Designing a nanobody against HapK

The target is the REDY-like protein HapK from Amnibacterium.

Target sequence: MLRAVYVRTLKEGVTDDEYIDAWMPEGTAREDYPARVTVSHSTVDERSTVTVFEFEGDPEHVLDDLGALVRPDWRDRVGALVEHTDVETIFVETVSYGSVEAPASA

Starting nanobody, numbered sequentially: QVQLQESGGGLVQPGGSLRLSCAASGSSISKYYIGWYRQPPGKQREWVATIGTRGGAQYADSVKGRFAISRDNAKNTVYLQMNDLKPEDTAVYYCNADDFIDESWGQGTQVTVSS

Folding the sequences together gives this model.
Amino acid sequence: MLRAVYVRTLKEGVTDDEYIDAWMPEGTAREDYPARVTVSHSTVDERSTVTVFEFEGDPEHVLDDLGALVRPDWRDRVGALVEHTDVETIFVETVSYGSVEAPASA
Amino acid sequence: QVQLQESGGGLVQPGGSLRLSCAASGSSISKYYIGWYRQPPGKQREWVATIGTRGGAQYADSVKGRFAISRDNAKNTVYLQMNDLKPEDTAVYYCNADDFIDESWGQGTQVTVSS
């Protein structure tokens, strides 16, 4: 499991749909997307976001795998919506355990 | 940090050909997704072509069938063969290297297609 992680401060008024459309390949439906993507907003600064691309892949081929997940001009399009980027990096998952289950309501 | 230098631009007549080169130093191009971009006069920079680490190439619709991107890792160089050039291909052409963490740009080379 690989994770490409981007921590970005979006410009004021940018919506999640505008942000996602900036990097989504043309003609690709989200249900057909070959990776799991999450976009999360800071509970302290709503313009601060983390985008995580989770995908199966070989670390030796990660660049071609990521290249297939975004449109070729994604950096220019995303850059027009972003005030600054704090993190851009790629992780290999080495440990995973536990589950996220909602507790029974009181 | 990879450093990129474009060359091979110039003045050419419509229907002519040019071959652009992007010479890299400081790191191997084998570690990068490489692209060519262009900025036409008075317009925003636009994507032209990219080549993956395994040689898979993609092209903008406006250049498909006329342009060919290739890489020579032994020479640490990427090429853009431009055939059947048209006046709308006039632009400054930039080479870009991207490992999806950092990107590097060359300084650009001017291509002018004019009678």

All structures and binding outcomes here are computed predictions, not measurements.

1. Assuming the Y33I mutant were built, would it be expected to beat the starting design at binding? Most likely, yes, and it becomes the running best. In the binder's CDR1, tyrosine rests on target G67, whereas isoleucine meets target L63. A branched hydrocarbon side chain plausibly suits this helical leucine.

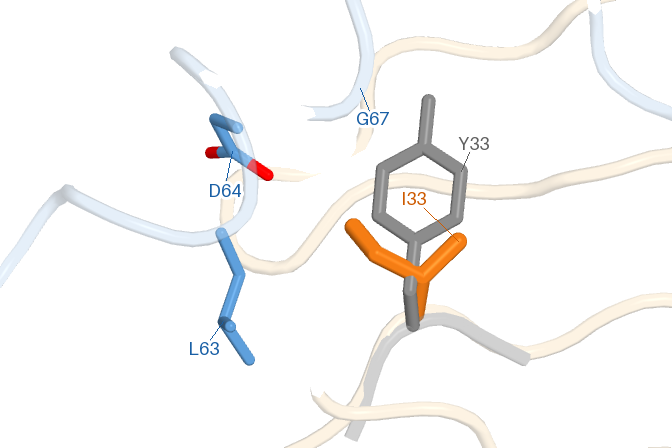
Y33I near L63, D64 and G67, with the old side chain gray, the new one orange and target residues blue. Dashes in these pictures mark polar contacts in a single prediction; the text counts only contacts that most of the models share.

2. Would ordering G52F+R54E+D99E give me a better predicted binder? No, a far worse one, with no reliable pose. In the running best, CDR2's G52 grazes target D64, R54 forms a salt bridge with it, and CDR3's D99 touches target L63. Glutamate at 54 may repel D64, but the three edits cannot be separated.

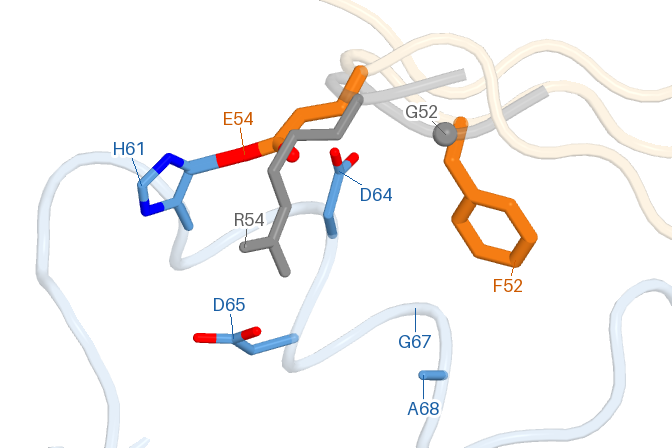
R54E and G52F near target H61, D64 and G67.

3. What's the predicted effect of Y32F+I33V on binding? Negative. CDR1 position 32 only skims target L63 with either ring, while the shorter valine gives up most of I33's contact with that leucine. This loosening may contribute, even though binder W47 gains contact with target D73.

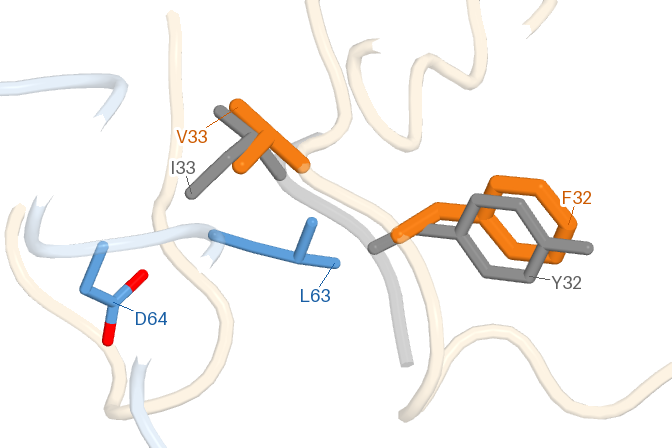
I33V and Y32F beside target L63 and D64.

4. True or false: R54Q+Q58R+E103D would boost predicted affinity. True, it goes up, and all three edits carry forward. Q54 loses the salt bridge to target D64 but keeps its backbone hydrogen bond there and its contact with target H61. In CDR2, R58 replaces a faint touch on target P72 with a hydrogen bond to the target's G67 backbone. In CDR3, D103 preserves the salt bridge to target R75. This mutant alone cannot apportion the credit.

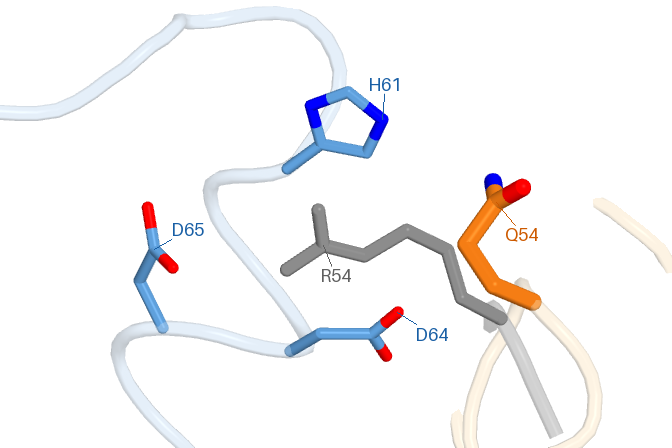
R54Q near target H61, D64 and D65.

5. Does Y32L reduce the binder's predicted affinity? Yes, it seems to decrease. Tyrosine and leucine both lie at the fringe of target L63, and binder T53 even gains packing against target D64. The contacts leave the loss unexplained.

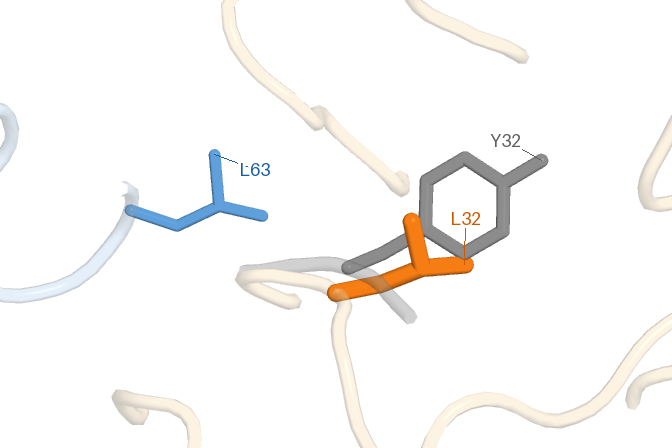
Y32L beside target L63.

6. State whether D103E is favourable or unfavourable for predicted binding. Unfavourable. Both acids lie against target R75 and pair with its charge, and binder I33 adds contact with target D64. Aspartate, one methylene shorter, may hold the salt bridge with less flexibility. This reversal suggests that E103D contributed to the earlier gain.

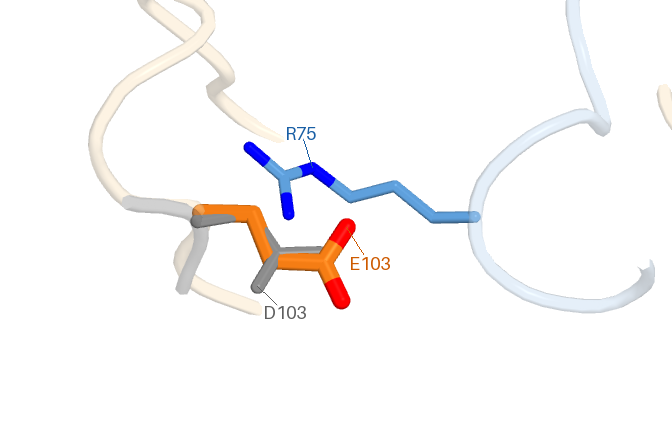
D103E beside target R75.

7. Assuming I33V+R58Q were built, would it beat the running best in predicted binding? Probably not; it would fall short. Valine still sits against target L63 this time, but Q58 loses arginine's hydrogen bond to the target's G67 backbone and only brushes P72. Either the smaller hydrophobic side chain or the missing bond could be responsible.

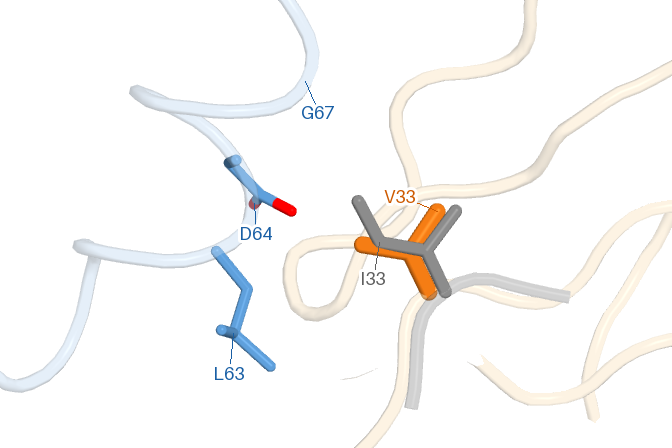
I33V near target L63, D64 and G67.

8. Would ordering I101Q+D102G give me a better predicted binder? Yes, and it becomes the running best. In CDR3, Q101 keeps isoleucine's contacts with T89 and I90 on a target strand, reaches E88, and hydrogen-bonds to the I90 backbone. Glycine removes the negative charge that D102 holds near target E88. Binder I33 also picks up target D64. The added bond and the relieved repulsion are both plausible causes.

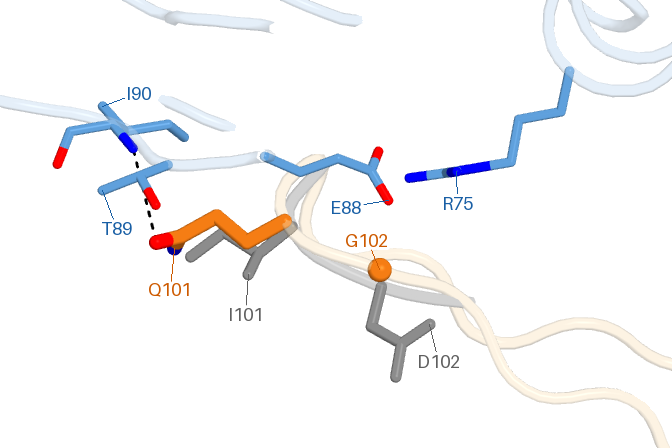
I101Q and D102G near target R75, E88, T89 and I90.

9. What's the modelled effect of R58K+D99I on binding? Negative, strongly so. Lysine keeps the charge but loses the hydrogen bond to target G67, only grazing G67 and A68. I99 touches target L63, as aspartate does. Binder Q101 gains a hydrogen bond to target T89 but leaves E88, and binder I33 leaves target D64. The lost arginine bond may matter, though the contacts hardly explain so large a drop.

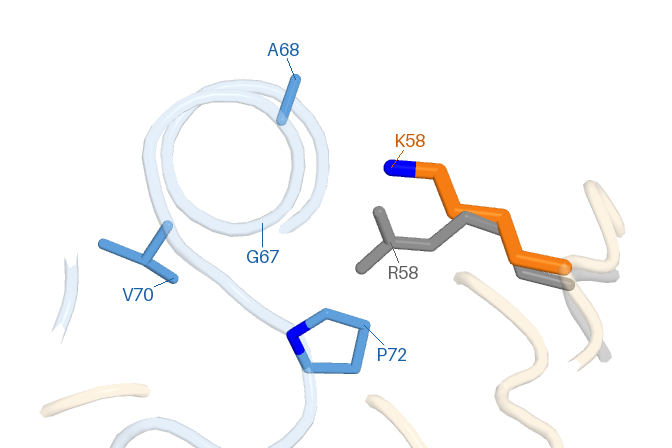
R58K near target G67, A68, V70 and P72.

10. True or false: I33S would boost predicted affinity. False; it goes down. Isoleucine presses against target L63 and D64, while the small, polar serine scarcely reaches L63. As the only edit, it supports the inference that this spot needs hydrophobic bulk.

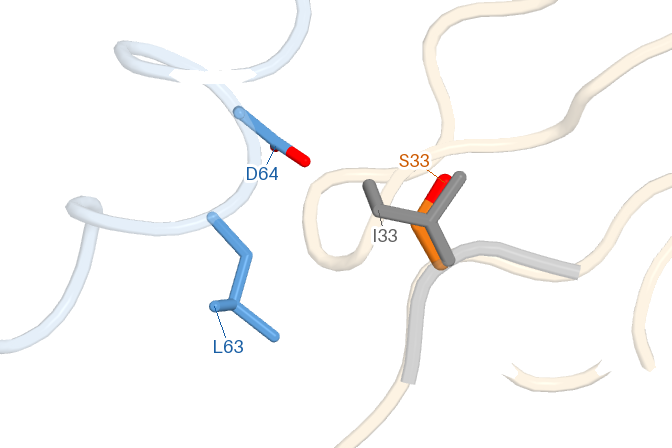
I33S beside target L63 and D64.

11. Does F100K reduce the binder's predicted affinity? Yes, it seems to fall sharply, and no dependable pose remains. CDR3's F100 nestles among target L63, L66, G67, V70 and W74, while its backbone hydrogen-bonds to target Y6. Lysine would bring a charge into this largely nonpolar pocket and remove the ring that fills it, probably costing the binder its anchor.

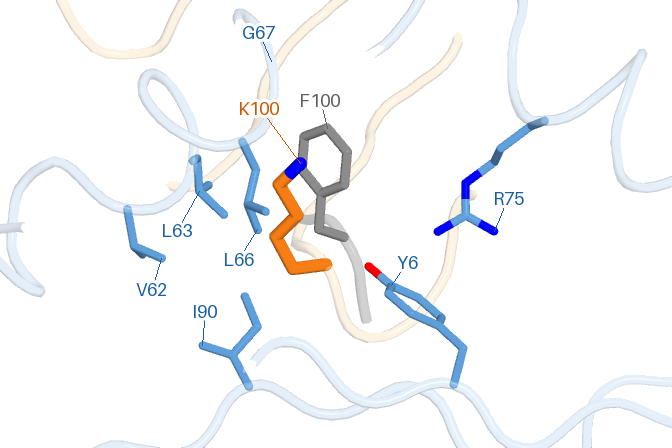
F100K overlaid on the running best's pose, near target Y6, L63, L66 and G67.

12. State whether R58Q+G102D+D103E is favourable or unfavourable for predicted binding. Unfavourable. Q58 again gives up the bond to target G67. D102 returns an acid to the vicinity of target E88, though, like glycine, it makes little contact. E103 retains the salt bridge to target R75, but that edit has already lost on its own, so the other two need not be at fault.

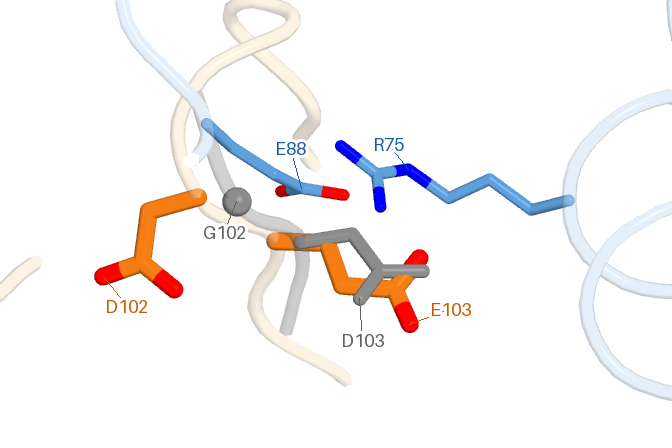
D103E and G102D near target R75 and E88.

13. Assuming Y32V+D98A+F100L were built, would it be expected to outbind the running best? Probably not; it would fall far short, with no credible pose. Alanine cannot form the salt bridge that CDR3's D98 makes with target R75, leucine offers less than phenylalanine to the hydrophobic pocket, and valine replaces a tyrosine at the edge of target L63. Weakening two anchors together is a reasonable explanation, but no edit is isolated.

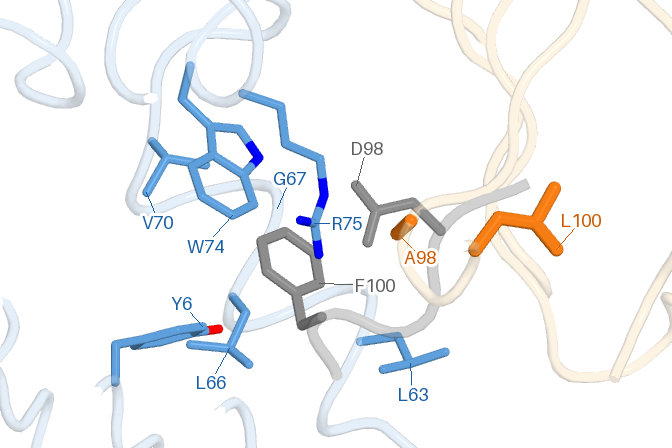
F100L and D98A overlaid on the running best's pose, near target L63, L66, W74 and R75.

14. Would ordering G52Y give me a better predicted binder? Yes, and it becomes the running best. Glycine hardly touches target D64, whereas tyrosine lies against target G67, whose lack of a side chain plausibly leaves room for a ring. Binder W47 and T53 gain packing on target D73 and D64 respectively, while binder I33 loses it on D64 and D98 on R75. Binder R58 now rests on target P72 instead of bonding to G67. Bulk at 52 alone therefore seems unlikely to explain the G52F+R54E+D99E result.

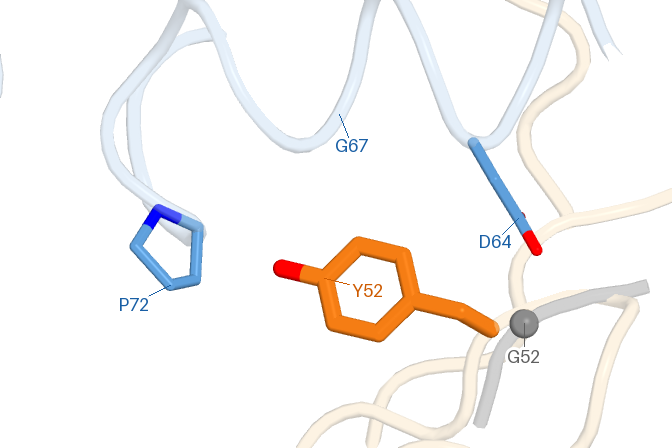
G52Y near target D64, G67 and P72.

15. What's the predicted effect of I33M+R58I on binding? Negative. M33 still meets target L63 and I58 still meets target P72. Binder D98 regains packing on target R75, while binder W47 loses target D73. Methionine's flexibility or the removal of arginine could matter, but such similar contacts offer no clear cause.

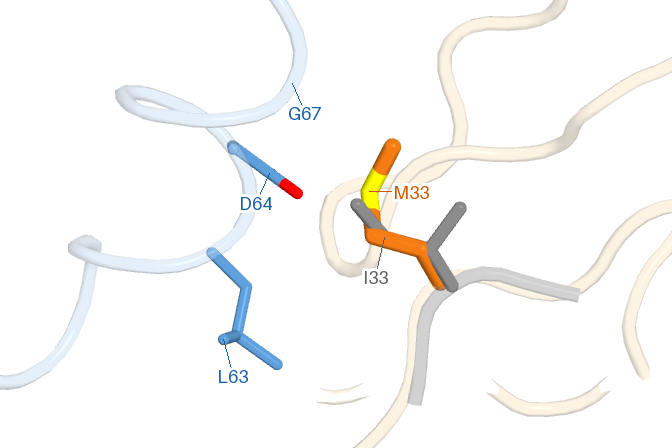
I33M near target L63, D64 and G67.

16. True or false: Y52H+R58N+D103W would boost predicted affinity. False; it drops steeply. H52 and N58 keep their predecessors' contacts with target G67 and P72, but W103 lies against target R75 without a salt bridge. Binder Y37 loses its hydrogen bond to the target's P72 backbone while gaining contact with D76, Q54 loses its backbone bond to target D64, and T53 loses packing there. Together, these losses probably account for the decline.

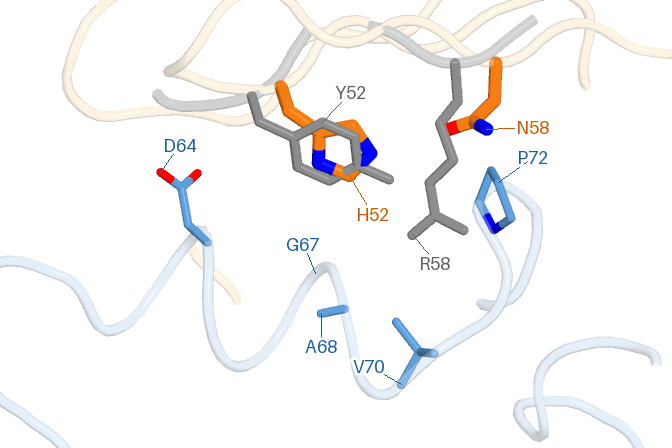
Y52H and R58N near target D64, G67 and P72.

The overall best carries Y33I+G52Y+R54Q+Q58R+I101Q+D102G+E103D. It is predicted to bind far better than the starting design, with a confidently modelled interface.

Final sequence: QVQLQESGGGLVQPGGSLRLSCAASGSSISKYIIGWYRQPPGKQREWVATIYTQGGARYADSVKGRFAISRDNAKNTVYLQMNDLKPEDTAVYYCNADDFQGDSWGQGTQVTVSS

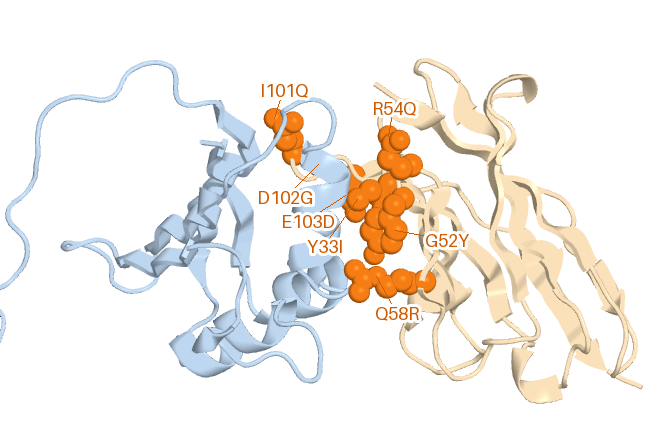
The final complex, with the target pale blue, the binder pale orange and side chains that differ from the start as orange spheres.

Against HapK, the predictions favour a hydrophobic core ringed by polar contacts. Binder F100 fills the pocket formed by target L63, L66, G67, V70 and W74, with I33 against target L63 and Y52 over target G67. Target R75 pairs with binder acids at 98 and 103, aspartate being preferred to glutamate at 103. Binder T53 and Q54 hydrogen-bond to target D64, and the framework supplies R45 for target D76, with Y37 and W47 at target P72.

The predictions also favour glutamine at binder 101 together with glycine at 102, beside the target's E88–I90 strand. Arginine at 58 is worth keeping, although it is never tested alone. They argue against lysine at 100, serine at 33 and leucine at 32 and, on evidence from combined edits only, against removing the acids facing target R75 or placing acids near target D64 and E88.